Substitutions in a minibinder designed against YceD

The target is the large ribosomal RNA subunit accumulation protein YceD from Betaproteobacteria.

Target sequence: MKNNYNLQNFDLYRFIAKKERICDKISVFKFNRLSDFKISDGDSLFYDVSISEVLGHHFLNLELNIDLRLLCCRCLEDVELKLKTSNRYELVQAASKSEKHVIDDIKIEIVDNFDLLSFIEDEILLELPTSPKHAFECN

Starting minibinder: NPLSLEEFLERHGSRLTAVLMRGYLKYMKQGRYYRAEYLFRRIQEKFPREMIEAYLEWAKANN

Co-folded model of the target and the binder:
């Protein structure tokens, strides 16, 4: 069985070395933190994560596509939210605590216990509206 | 006694802020400073400074 990655604990060093790509569809109920935000049954996420290299630098490419149904904060009926993102993160060695952390680029540390599910969940949570509302006026 | 999370959220914050800030603090504790700083920047772009600071004060009192 080829490359059975544990999405909550996998080795980014191996992922980089093999220039791997993983894409799949996951139920949104797999995400621990999203359950706090009244997500409709049947919602699922498509993700595509891959490695690219440019001039000796490695990048994690993450594409996310999800349709969510949230409760409108005004009328409490469903609001459809369509999220489609494409992000690229430079993969770097972990910094020491004492290093100055000037964030010019989107960077993440190369680790052997990468939690891809939590990483994806961060990106979804960052895109959620603070007060979901219909585009039309509702009571 | 420090406020429970639910009491804090009722008075000072939002659940989305709390969930994201907890993630930030977790990355800091793990020494994943690049990820932590990226996440914190995104949180700052999304939420008022006062809300972020209130969470940090609450979290400090509960650790």

All structures and effects on binding described here are computed predictions, not measurements.

In the L20I/K46R variant, the predicted interaction with the target is greatly weakened. In the starting design, L20 on the binder's second helix rests against target L125 and L126, while K46 on the third helix hydrogen-bonds to the backbone of target L126 and L128. The variant cannot be placed reliably on the target. Both substitutions conserve chemical character, so shape may matter at one or both sites. The starting sequence remains the working design.

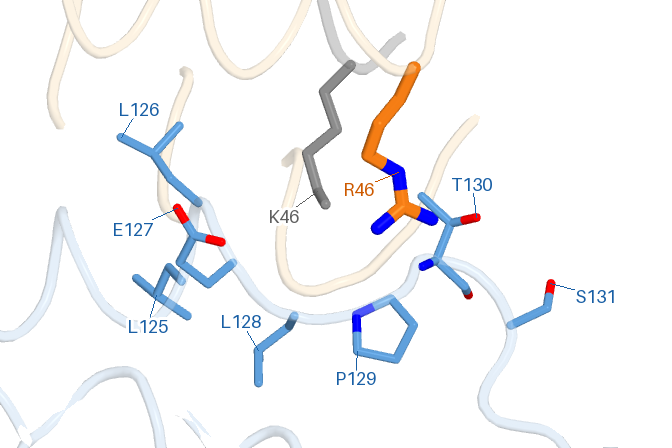
K46R overlaid on the starting pose near target L126 and L128, with the old side chain gray, the new one orange and target residues blue. Only one of the repeated predictions is pictured each time, with dashes for its possible hydrogen bonds; the text counts only contacts that most of the models share.

Incorporating V19N and R22E, both in the second helix, is predicted to boost affinity. V19 only packs against target R33 and F37, whereas N19 gives up F37 and hydrogen-bonds to R33 and D36. E22 merely grazes target R33, though replacing arginine may ease repulsion there. Either change could explain the gain, and both enter the working design.

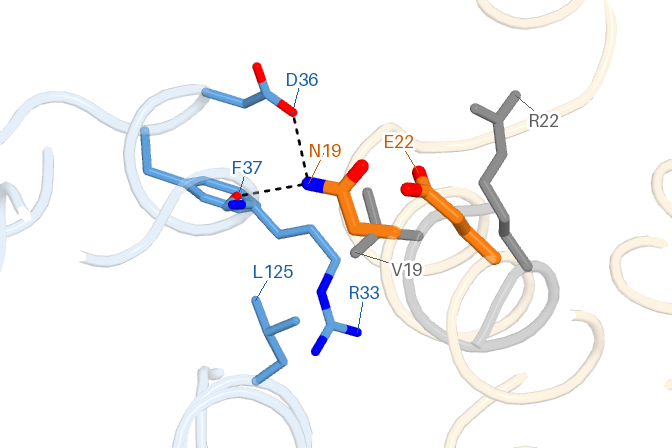
V19N and R22E beside target R33, D36 and F37.

Probably, R15H, L20W and K46L leave the binder binding far less tightly, as modelled. No dependable complex emerges. Binder R15 had lain against target D36 and F37. Tryptophan may be too bulky for the site on target L125 and L126, and leucine lacks the amine that K46 offers to the target backbone.

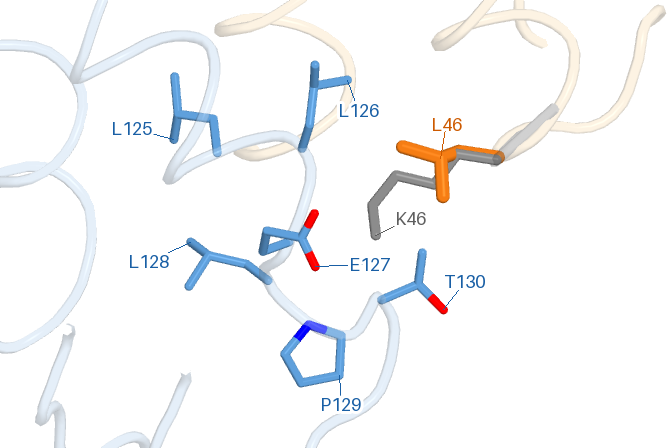
K46L overlaid on the working design's pose near target L126 and L128.

With Y34D and E37D applied to the third helix, predicted binding is sharply reduced. Binder Y34 packs against V92, K107 and E109 on the target's strands and makes a backbone hydrogen bond to E109. D34 instead sets a negative charge beside that glutamate, and neighboring binder residues R32 and Y33 lose contacts. Repulsion and lost packing are likely causes, since binder position 37 stays clear of the target.

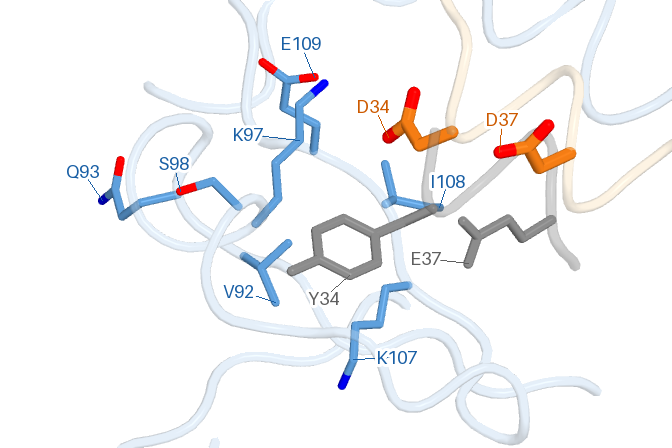
Y34D and E37D near target V92, K107 and E109.

Assuming the binder acquires Y27F and I43A, the modelled complex is much less stable. Its arrangement becomes uncertain. Phenylalanine lacks the hydroxyl through which Y27, on the second helix, bonds to target D122. Binder I43 only brushes target L126, but shortening it could loosen the binder's own packing.

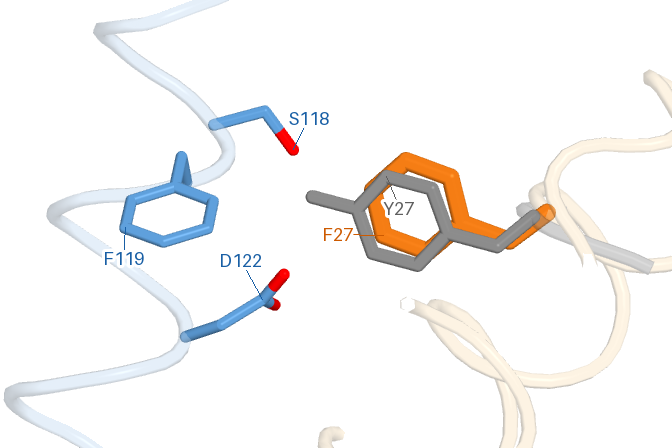
Y27F near target S118, F119 and D122.

After R11E, N19Y and F47S, the predicted affinity is higher. Like N19, binder Y19 hydrogen-bonds to target R33 and D36, but it also packs on D36 and recovers the contact with F37. A ring bearing a hydroxyl plausibly suits this mixed charged and aromatic patch. Binder position 11 stays off the interface and S47 gives up a contact with target T130. The contributions cannot be separated, and all three substitutions join the working design.

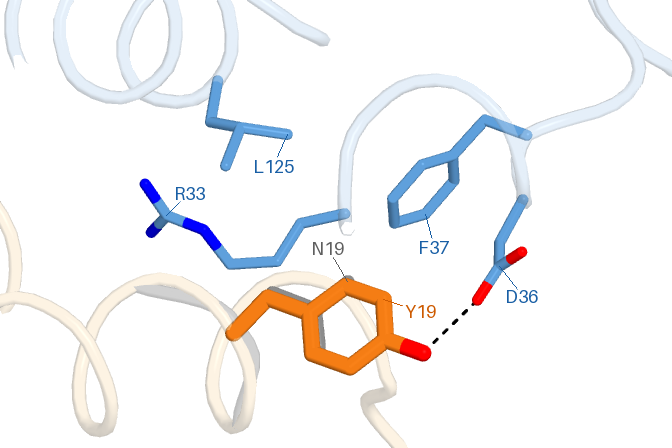
N19Y beside target R33, D36 and F37.

In the L16M/Y27L/R35K variant, the computed interaction is greatly weakened. No reliable binding mode is found. In the working design, L16 nestles among target F37, L125, L128 and T130, Y27 bonds to target D122, and R35 forms salt bridges with target D122 and E123. Leucine cannot replace the tyrosine's hydrogen bond, and lysine may not span the acidic pair as arginine's broad tip does.

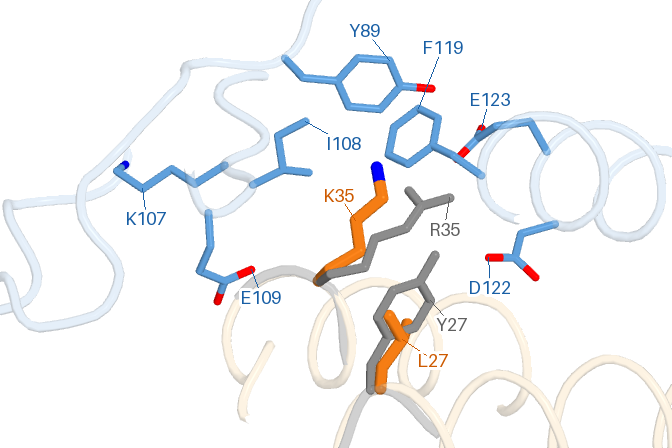
R35K and Y27L overlaid on the working design's pose near target F119, D122 and E123.

Incorporating G23R, Y34N and E37R is expected to reduce affinity greatly. Binder R23 gains salt bridges to target E121 and D122, and R37 makes no lasting contact. N34 hydrogen-bonds to target E109 but loses the tyrosine's packing, while binder R15 leaves target F37 and K26 loses a bond to target S118. The new charge pairs apparently do not offset these losses.

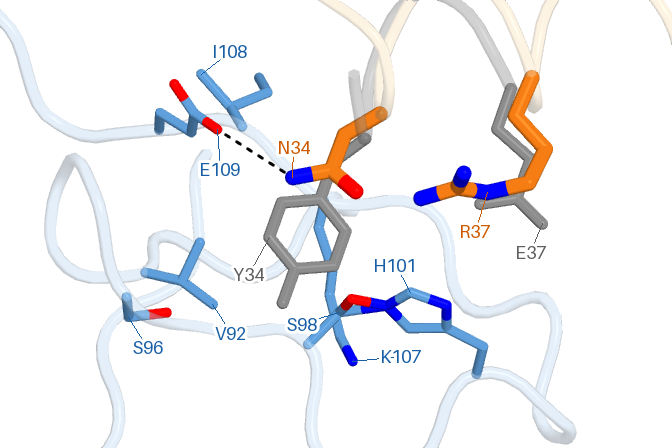
Y34N and E37R near target V92, K107 and E109.

Probably, F8Q and Y34N leave the binder holding the target far less tightly in the model. N34 only skims target I103, and binder Y33 loses its backbone bond to target E109. Meanwhile Q8 and L5, on the first helix, meet target L76. This suggests that the binder shifts, whether through losing the Y34 anchor or through altered internal packing at position 8.

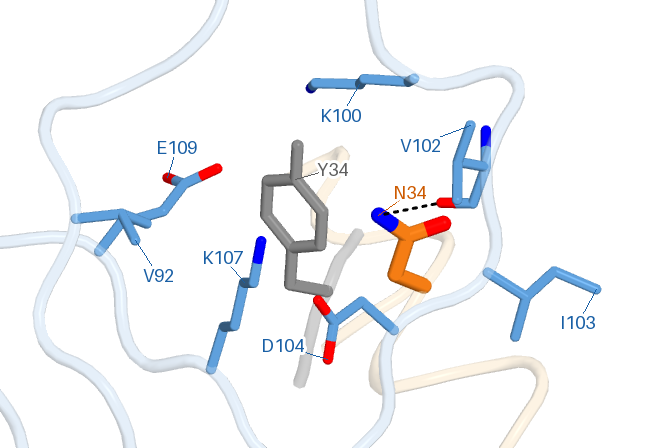
Y34N near target V92, I103, K107 and E109.

With E6R, Y34N and L39I applied, binding is predicted to be reduced. Binder position 6 stays away from the target, and I39 lies against target D122 as L39 does. Here N34 keeps the backbone bond to target E109 and the packing on K107 and E109, but misses V92. That partial hold may explain why the decline is milder than in the other Y34N variants.

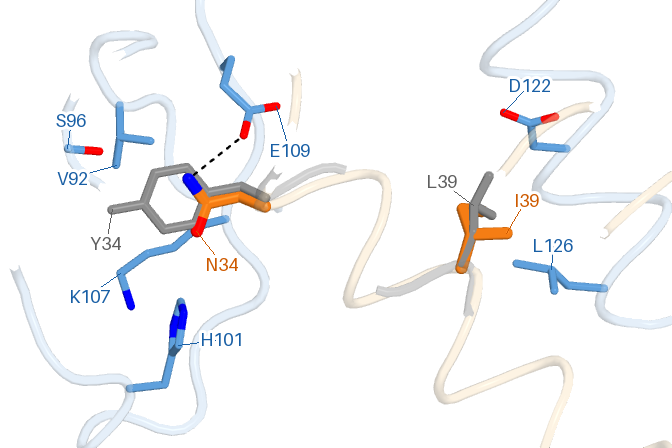
Y34N and L39I near target V92, K107, E109 and D122.

Assuming the binder acquires Q30E and E37R, the complex is predicted to be about as stable as before. Neither position engages the target steadily, before or after, and the working design is unchanged. This tolerance suggests that the earlier G23R/Y34N/E37R variant suffers mainly from its other substitutions.

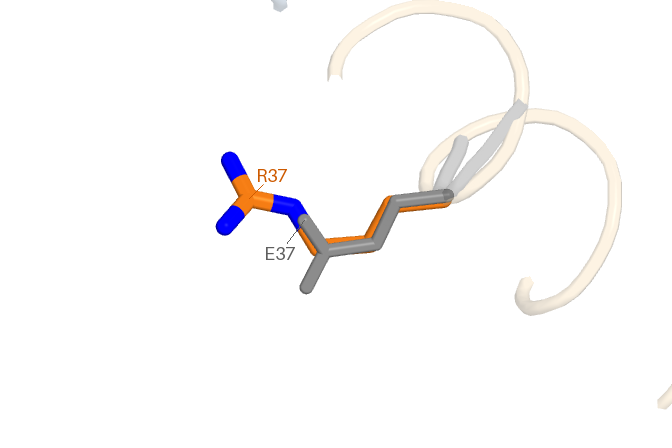
E37R, with no target residue close enough to be drawn.

After K26Y, Y33K and K46W, the computed affinity is much lower. The complex cannot be modelled with confidence. Binder K26 had bonded to target S118 and Y33 to target E109, the latter through backbone that lysine could in principle also supply. Tryptophan is probably a poor substitute for the slender K46 reaching toward the backbone of target L126 and L128.

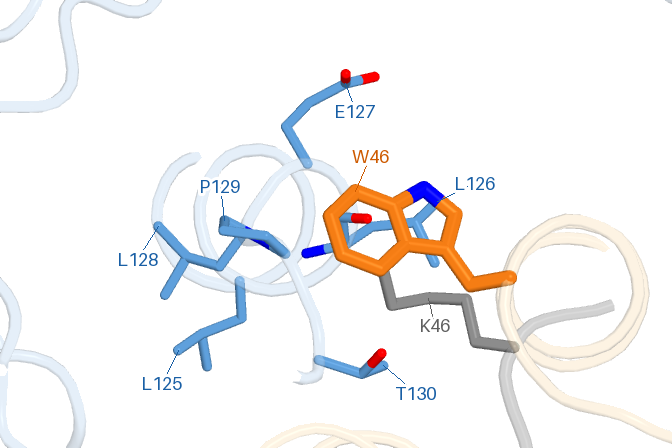
K46W near target L126, E127 and L128.

In the L39R/R42F variant, the predicted interaction is greatly weakened. The binder finds no convincing placement. On its third helix, L39 had packed against target D122, while R42 lay on target L126 and paired with E127. Phenylalanine forfeits that salt bridge, and R39 may crowd the site despite the acid nearby.

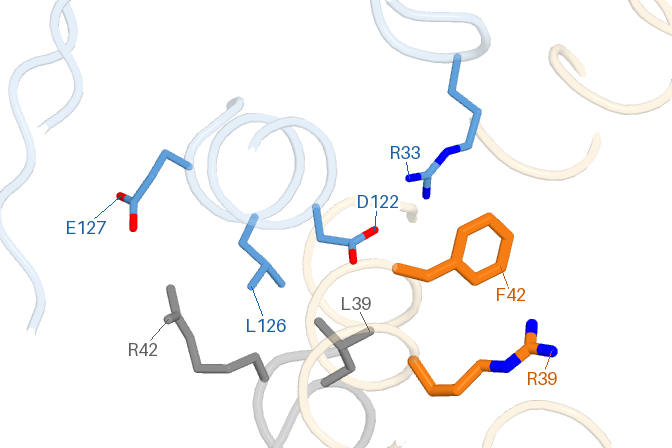
L39R and R42F overlaid on the working design's pose near target D122, L126 and E127.

Incorporating R15K, Y19H and E22R is predicted to reduce affinity greatly. Binder H19 reproduces the tyrosine's contacts, K15 moves from target F37 to D36, and R22 restores a positive charge in the vicinity of target R33 without touching it. These modest contact changes do not explain so large a drop.

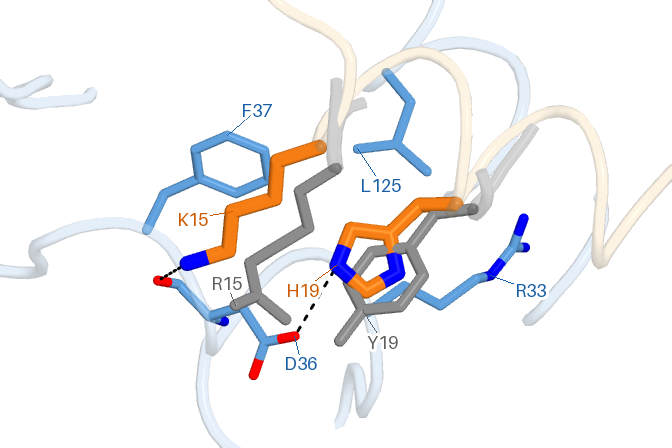
Y19H and R15K beside target R33, D36 and F37.

Probably, Y27F, Y33M and I43A leave the binder much less tightly bound in the prediction. Binder M33 retains the backbone bond to target E109. F27 packs against target F114 and F119 but has no bond to D122, and binder R42 loses its salt bridge to target E127. Aromatic packing seems not to repay the polar losses, although I43A again accompanies Y27F and may be responsible.

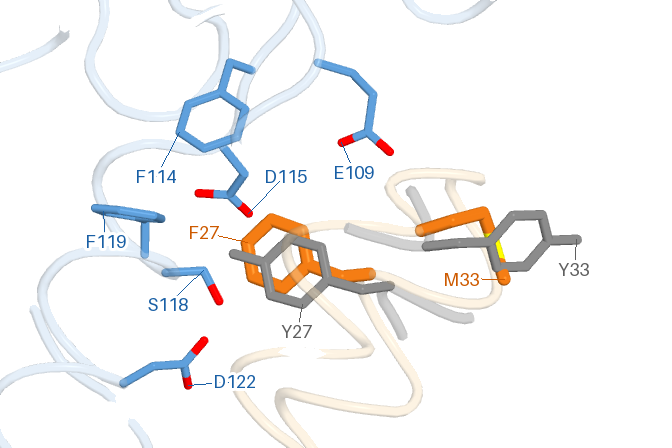
Y27F and Y33M near target E109, F114, F119 and D122.

With Y27K and L39N applied, modelled binding is sharply reduced. The binder's position is left unresolved. Both original residues meet target D122, and although lysine could pair with an aspartate, charge alone may not replace the tyrosine's shape and the leucine's nonpolar bulk.

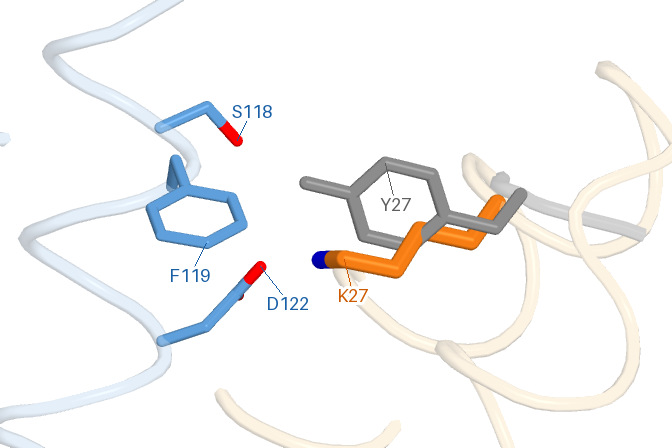
Y27K overlaid on the working design's pose near target S118, F119 and D122.

Assuming the binder acquires L16E and I43L, the computed complex is far less stable. No trustworthy structure results. Binder I43 has no lasting target contact, whereas L16 sits among target F37, L125 and L128, where burying a carboxylate would probably be costly.

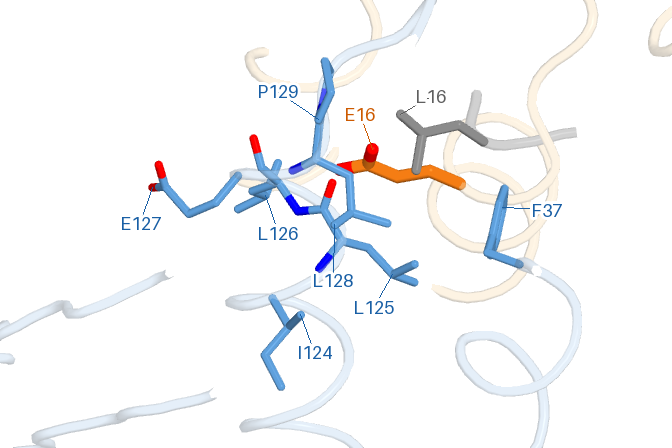
L16E overlaid on the working design's pose near target F37, L125 and L128.

After R15K and L16S, the predicted affinity is much lower. Binder K15 gains a salt bridge with target D36, but the small S16 only grazes the hydrophobic site that leucine fills, and binder K46 loses its bond to the backbone of target L126. Lost nonpolar packing plausibly outweighs the new ion pair, though R15K may itself contribute.

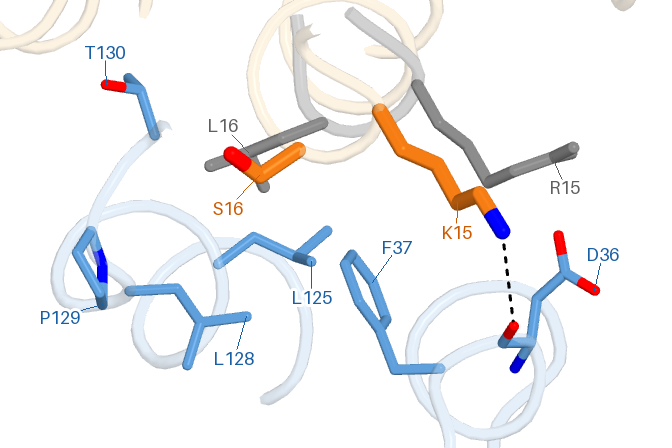
L16S and R15K near target D36, F37, L125 and L128.

In the R15D/L20Y variant, the interaction is predicted to be greatly weakened. The model settles on no credible complex. Binder D15 replaces an arginine lying on target F37 and could be repelled by nearby D36, while Y20 may fit poorly against target L125 and L126.

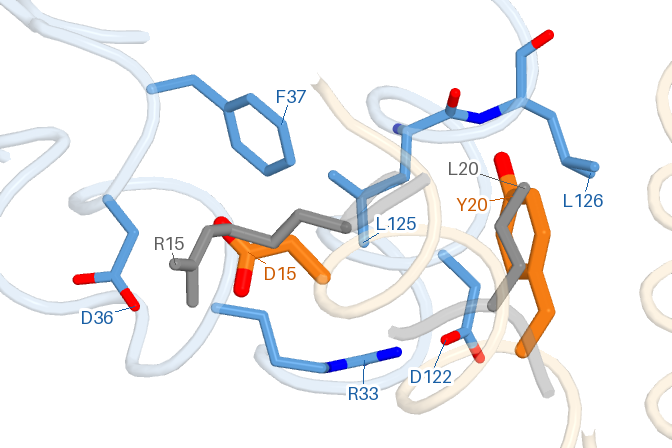
L20Y and R15D overlaid on the working design's pose near target D36, F37, L125 and L126.

The best design overall carries R11E, V19Y, R22E and F47S relative to the start. It is predicted to bind better, with a confidently modelled interface.

Final minibinder: NPLSLEEFLEEHGSRLTAYLMEGYLKYMKQGRYYRAEYLFRRIQEKSPREMIEAYLEWAKANN

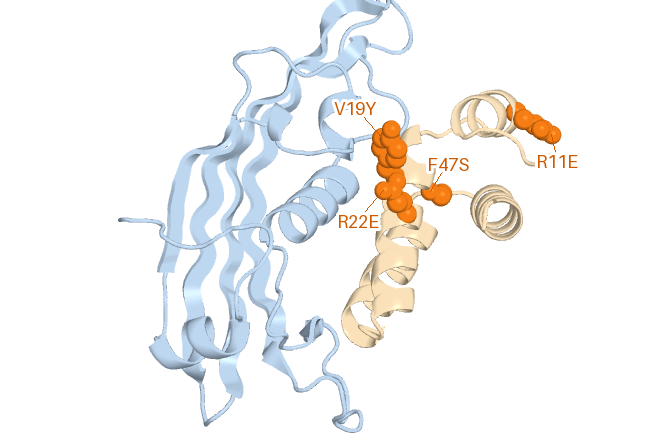
The final complex, with the target pale blue, the binder pale orange and side chains that differ from the start shown as orange spheres.

Because every variant combines substitutions, preferences at single positions are inferences. The predictions favor leucine at binder positions 16 and 20, covering the hydrophobic surface formed by target F37, L125, L126 and L128. Beside it, they favor R15 against target F37, and a residue at position 19 that both packs and hydrogen-bonds at target R33 and D36, with tyrosine in the best combination.

Along the target's acidic helix, the predictions favor Y27 bonding to D122 with L39 packed alongside, R35 bridging D122 and E123, and R42 pairing with E127. Binder K46 supplies hydrogen bonds to the target backbone at L126 and L128. On the target's strands, the favored arrangement is an aromatic Y34 over V92, K107 and E109, with binder residues 33 to 35 making backbone hydrogen bonds to E109.

The predictions argue against polar residues at binder position 16, large rings at 20, an acid or small amide at 34, and giving up the hydroxyl at 27. Even conservative exchanges at the interface warrant caution, and added salt bridges do not appear to repay lost packing. Binder positions 30 and 37, away from the target, appear to tolerate changes in charge.